Designing a minibinder against a carrier domain-containing protein

Our target is a carrier domain-containing protein: MALTPHAAGRHRVRERRSATMSTAEEISTLLVANFGTDPLAIAPEVSLRHLRLDSLALEELRLIIEDRMGVDLDDVQLSSRDTVGRLVDLVHRKAAA

We start from this minibinder: SPPVYNGAQQEVKFREIIAKARRLKAGGLTERQLMELLAELKEVFPNNDAYREHARIVLAVLR

Structure prediction before any mutation:
Amino acid sequence: MALTPHAAGRHRVRERRSATMSTAEEISTLLVANFGTDPLAIAPEVSLRHLRLDSLALEELRLIIEDRMGVDLDDVQLSSRDTVGRLVDLVHRKAAA
Amino acid sequence: SPPVYNGAQQEVKFREIIAKARRLKAGGLTERQLMELLAELKEVFPNNDAYREHARIVLAVLR
Repeated sequence: MALTPHAAGRHRVRERRSATMSTAEEISTLLVANFGTDPLAIAPEVSLRHLRLDSLALEELRLIIEDRMGVDLDDVQLSSRDTVGRLVDLVHRKAAA
Repeated sequence: SPPVYNGAQQEVKFREIIAKARRLKAGGLTERQLMELLAELKEVFPNNDAYREHARIVLAVLR
């Protein structure tokens, strides 16, 4: 179905994302935009290592997430063995705090 | 509890960290070396905003 449920008081917007992007959608967008990750390869069970994110990329990713999403991840340990789903959960919890 | 370094000392220490980053990149950076370098940077800039600003530069050097 079209994006009609998200027509927030203005005319229907065909080209713009709604302001209601989920944490998962935001993280996926950052991965594609900043690391060239194939969007079709992104799924909750996929490890960050499988997406070819080494330790340097993970520290870059930490800073990007903190900047774009306004969260503090200083006390979070990011590992290439973490899955996308776990990363999304960690960020979601920090955004809700 | 004041910062360990004043602004002039922070500038000197940051230049040293950048020089070290360049040497590590040239010699093959390991995960341990990366974490140690970022820990050194956090000691110089314990304020989170200052740390993030300088970490962005250090990571760019290491790329």

None of the binders here has been made or tested, so every structure and outcome is computed rather than measured.

Trial 1. We begin with R52→K in the binder's third helix, where arginine rests against target L63 and E66 and forms salt bridges with E66 and D72. The predicted effect is neutral, and the starting sequence remains our working design. Lysine keeps only the L63 contact, which suggests that this packing matters more than the salt bridges.

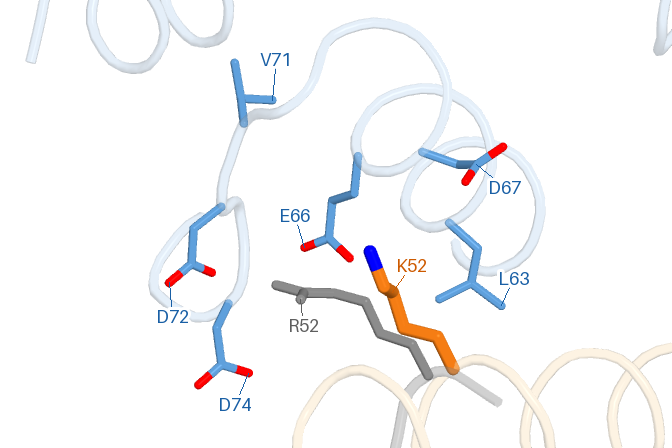
R52→K near target L63, E66 and D72, with the old side chain gray, the new one orange and target residues blue. In every panel, a dashed line is a polar contact in that particular model; only those that persist from model to model count as bonds in the text.

Trial 2. On the same helix, L59→F replaces a leucine nestled among target L56, E59, E60 and L63. The modelled interface deteriorates sharply. The binder can no longer be placed reliably, perhaps because the aromatic ring is too bulky for this space.

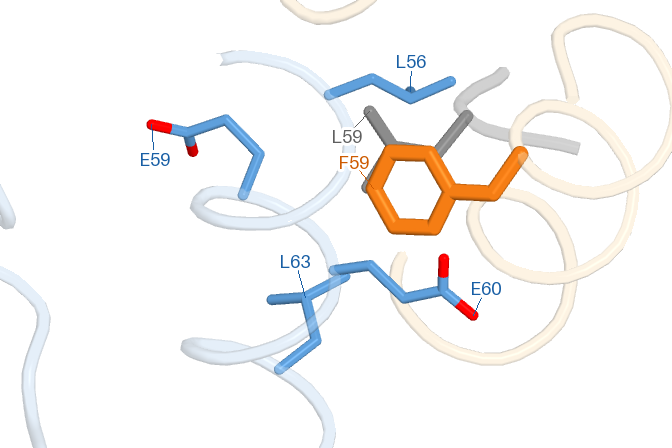
L59→F among target L56, E59, E60 and L63.

Trial 3. E31→L takes us to the binder's second helix, where glutamate lies against target S55. The predicted effect is strongly negative. No dependable binding arrangement emerges, but a plausible reading is that the serine's surroundings suit a polar neighbour better than a greasy one.

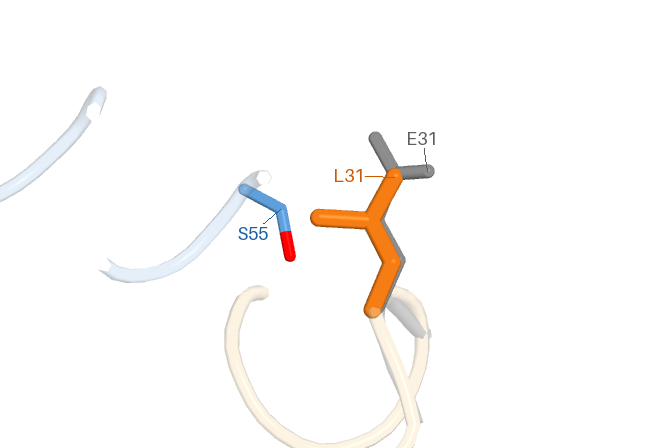
E31→L laid onto the earlier design's pose, beside target S55.

Trial 4. With L38→N, we change a second-helix leucine that leans on target E59. Here the modelled interface becomes much worse, and the binder's position is uncertain. Glutamate has a hydrocarbon stem, which the polar asparagine may cover less well than leucine.

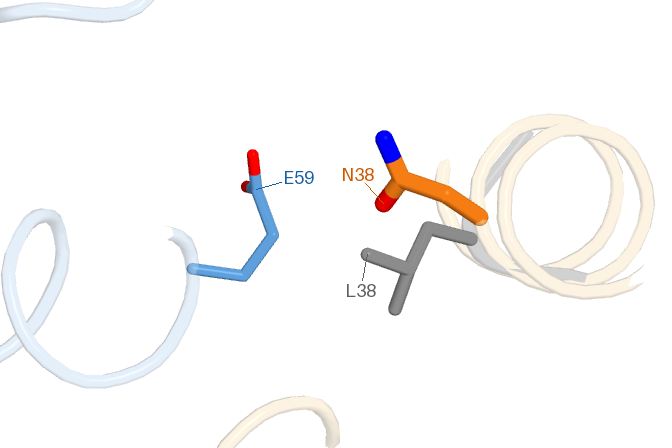
L38→N superimposed on the earlier design's pose, with target E59.

Trial 5. A60→R changes a third-helix alanine that has no consistent contact with the target. The predicted effect is large and negative. Arginine finds no lasting partner either, so the contacts don't explain this result.

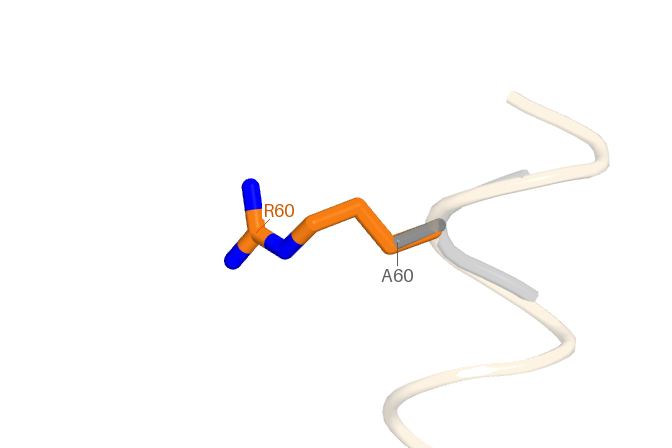
A60→R, with no target residue near enough to draw.

Trial 6. Next is K42→L, at a second-helix lysine that forms a salt bridge with target D74. We see a steep deterioration in the modelled interface, which has no trustworthy geometry. Leucine cannot pair with aspartate, so the missing charge is the likely cause.

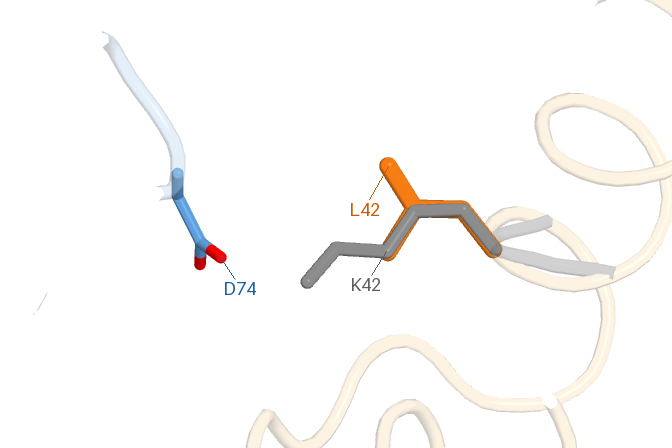
K42→L laid onto the earlier design's pose, near target D74.

Trial 7. L59→K returns to the leucine surrounded by target L56, E59, E60 and L63. The predicted effect is heavily negative, and it is unclear how the binder would sit. Despite the nearby glutamates, this spot seems to need a hydrophobic partner for the target's leucines.

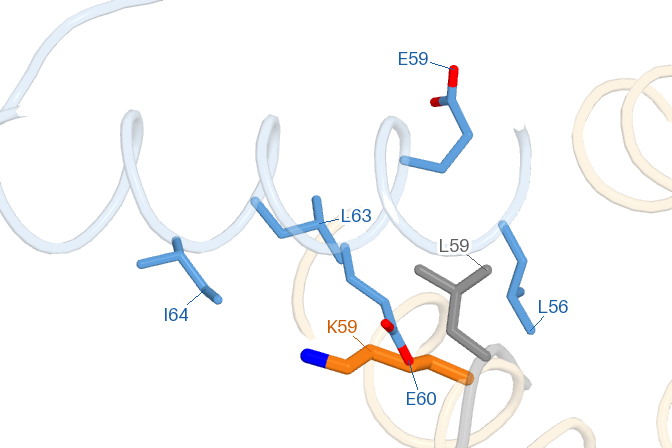
L59→K overlaid on the earlier design's pose, with target L56, E59, E60, L63 and I64.

Trial 8. L38→I exchanges the leucine against target E59 for its isomer. The modelled interface deteriorates greatly. Isoleucine holds no regular contact with the target, suggesting that hydrophobicity alone is insufficient and that the position of the branch matters.

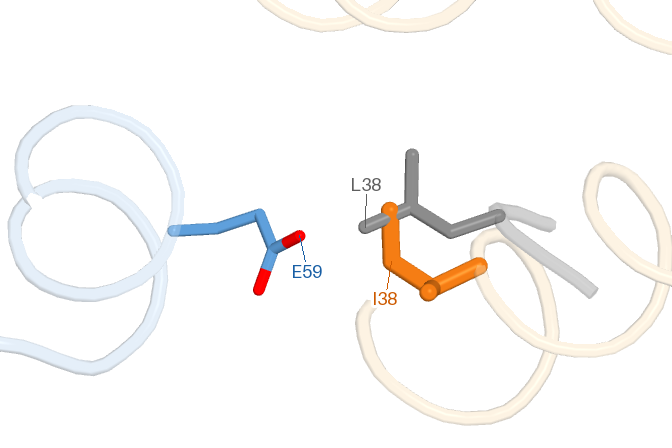
L38→I beside target E59.

Trial 9. L38→M puts a flexible, unbranched side chain in place of that same leucine on target E59. The predicted effect is strongly negative. Methionine also fails to maintain the contact. Taken with asparagine and isoleucine, this points to a need for leucine's particular shape.

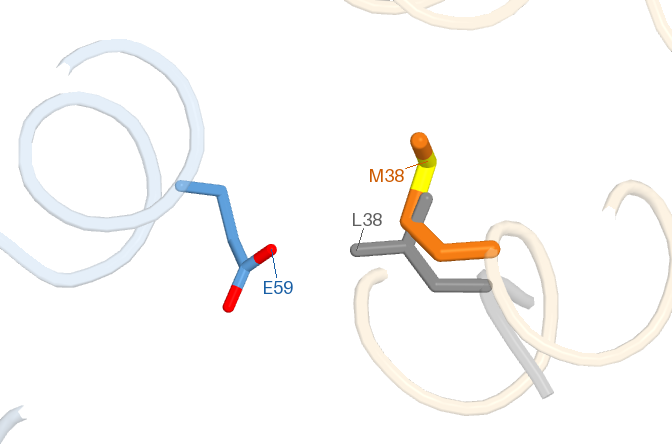
L38→M beside target E59.

Trial 10. N48→S alters a third-helix asparagine that only grazes target D72 and D74. The modelled interface improves, and the mutation joins the working design. Serine makes no persistent target contact in this structure, so the reason is unclear, though a smaller polar residue may fit more easily beside the aspartates.

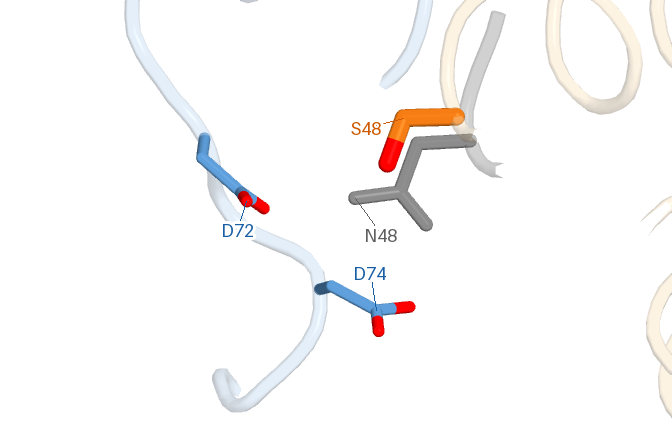
N48→S near target D72 and D74.

Trial 11. Now consider L34→Q, at a second-helix leucine that sits against target S55 and L56. The predicted effect is about neutral, so we keep leucine. Glutamine touches target D54 and L56, and hydrogen-bonds to D54 and to the backbone of S55 and L56. Binder E31 trades its packing on target S55 for hydrogen bonds, and binder L38 reaches target L56. Meanwhile, binder M35 and A55 lose their contacts with target E59 and L63, respectively. The gains and losses appear to cancel.

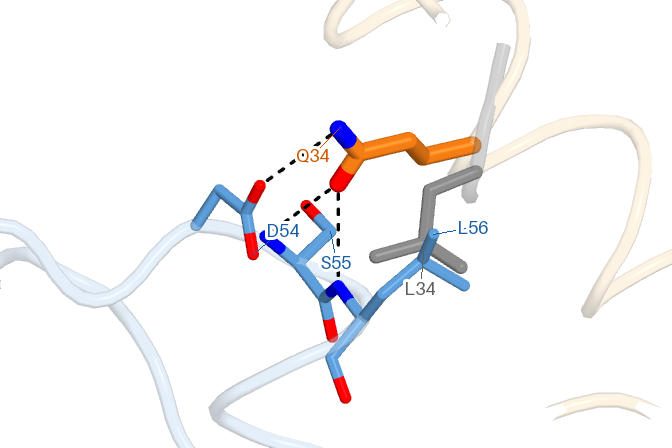
L34→Q with target D54, S55 and L56, the old binder laid onto the new pose.

Trial 12. L59→V shortens the side chain that meets target L56, E59, E60 and L63. The modelled interface deteriorates severely. Valine still touches the others but loses E59, so a hydrophobic residue here probably also needs leucine's reach.

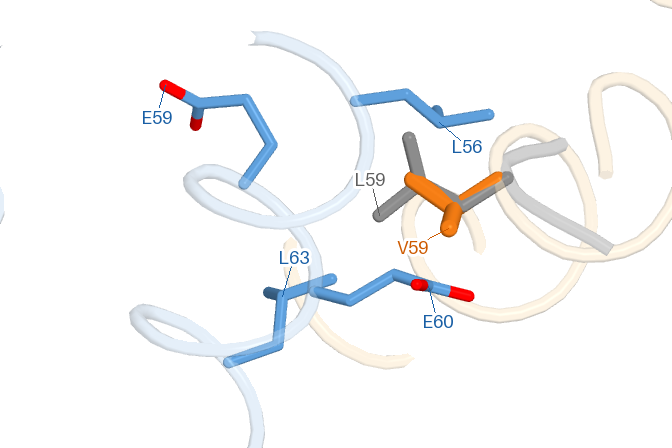
L59→V among target L56, E59, E60 and L63.

Trial 13. A55→K replaces a third-helix alanine in contact with target L63. The predicted effect is positive, and the working design becomes N48→S + A55→K. Lysine lies along target E59 and L63 and forms a salt bridge with E59, while binder S48 gains a hydrogen bond to target D74. Together these seem to outweigh any repulsion from target R62 nearby.

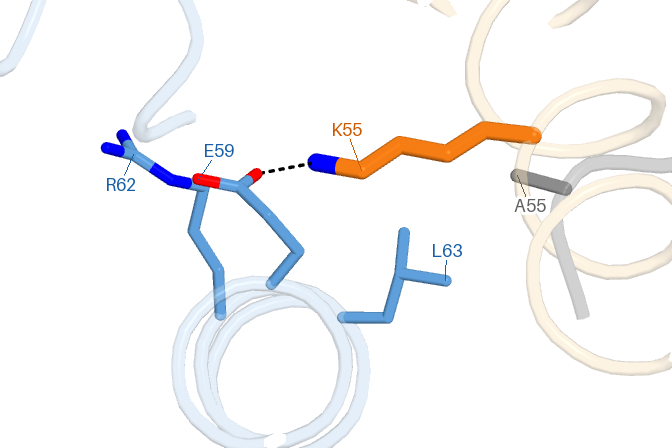
A55→K with target E59, R62 and L63.

Trial 14. R52→G removes a side chain that, in the working design, rests on target L63 and E66 and pairs with D72. The modelled interface deteriorates. Glycine only brushes L63. Since lysine is tolerated in trial 1, the likely cost is the lost packing of a long side chain, although glycine may also loosen the helix.

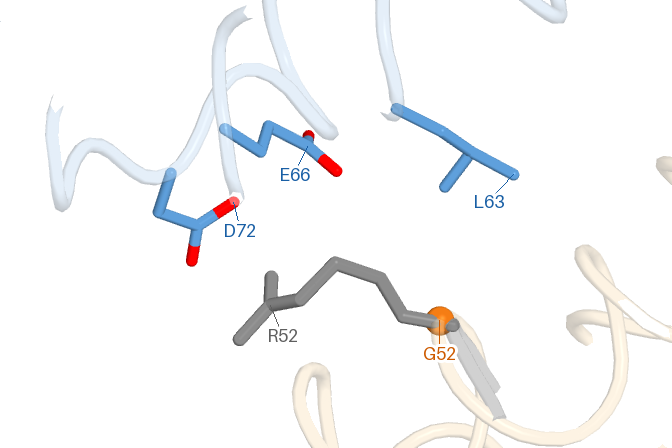
R52→G near target L63, E66 and D72.

Trial 15. L59→P changes the leucine that now contacts target E59, E60 and L63. The predicted effect is sharply negative. Proline touches target L56 and E60 but loses E59 and L63. Like the other replacements here, it probably cannot reproduce leucine's fit, and it may distort the helix too.

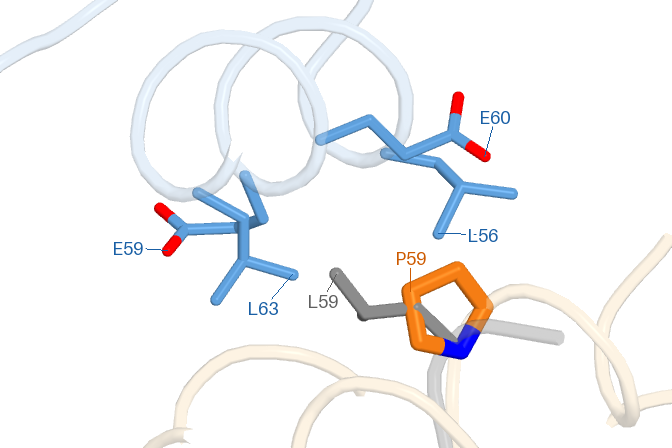
L59→P among target L56, E59, E60 and L63.

Trial 16. With A39→R, we replace a second-helix alanine that has no regular partner on the target. The modelled interface fares about the same, and alanine stays. Arginine makes no sustained contact either, which may be why the change matters so little.

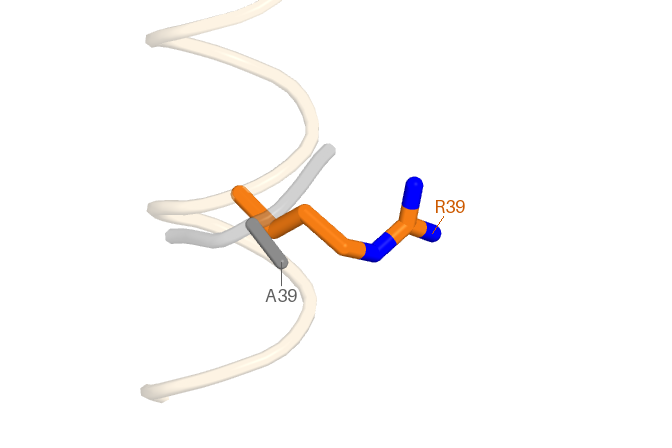
A39→R, with no target residue within drawing distance.

Trial 17. We revisit E31→L in the current working design, where glutamate still lies against target S55. The predicted effect is negative, though less so than in trial 3. Leucine scarcely reaches S55, and binder L34 loses its contact with target L56. Glutamate may therefore help seat this end of the helix.

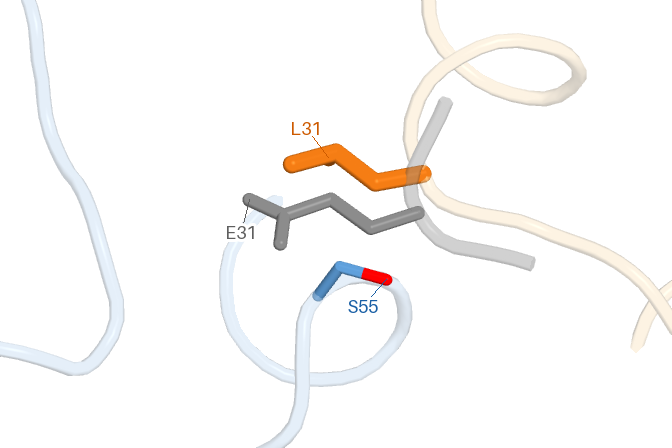
E31→L beside target S55.

Trial 18. R23→E reverses a charge on the binder's first helix, where arginine has no lasting target contact. The predicted effect is negligible, and we retain arginine. Glutamate doesn't engage the target either. A salt bridge appears elsewhere, between binder R56 and target D67, without evident benefit.

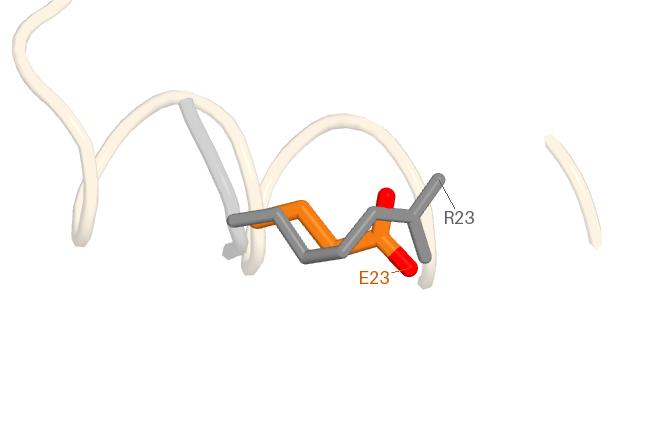
R23→E, with no target residue close enough to show.

The best design overall carries N48→S + A55→K. Its interface is modelled with confidence and is predicted to be far better than the one we start with.

Here is its sequence: SPPVYNGAQQEVKFREIIAKARRLKAGGLTERQLMELLAELKEVFPNSDAYREHKRIVLAVLR

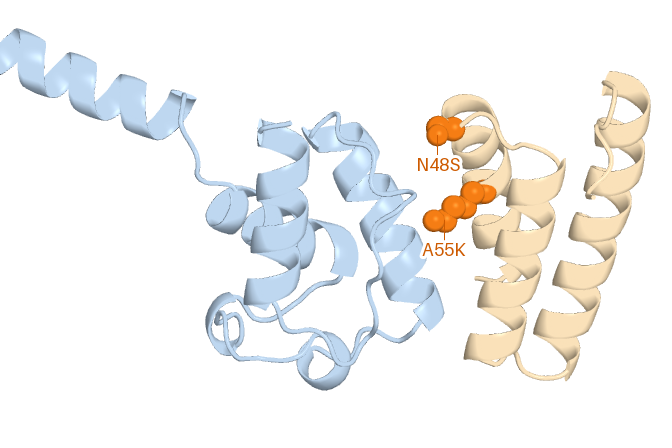
The whole final complex, with the target pale blue, the binder pale orange and the side chains changed by N48→S + A55→K as orange spheres.

So what does this target want? The predictions favor closely fitting leucines against its helical surface, bordered by positive and polar side chains. Binder L59, against target E59, E60 and L63, and binder L38, against target E59, tolerate none of the replacements tried. Binder L34, M35 and L62 extend the packing across target S55, L56 and E59, although glutamine does about as well at position 34.

Around that core, the predictions favor binder K42 paired with target D74, and binder K55 spanning target E59 and L63. They also prefer a small serine at binder position 48, a long arginine or lysine at 52, and glutamate over leucine at 31. Binder Y51 rests on target D74 and binder R63 pairs with target E60, but neither is varied here.

By these predictions, we should avoid reshaping the binder's leucines at 38 and 59, putting leucine at 31 or 42, or stripping the side chain from 52. Arginine at 60 is also disfavored, for reasons the contacts don't reveal. And extra hydrogen bonds or salt bridges do not by themselves ensure a better modelled interface, particularly when packing is lost in exchange.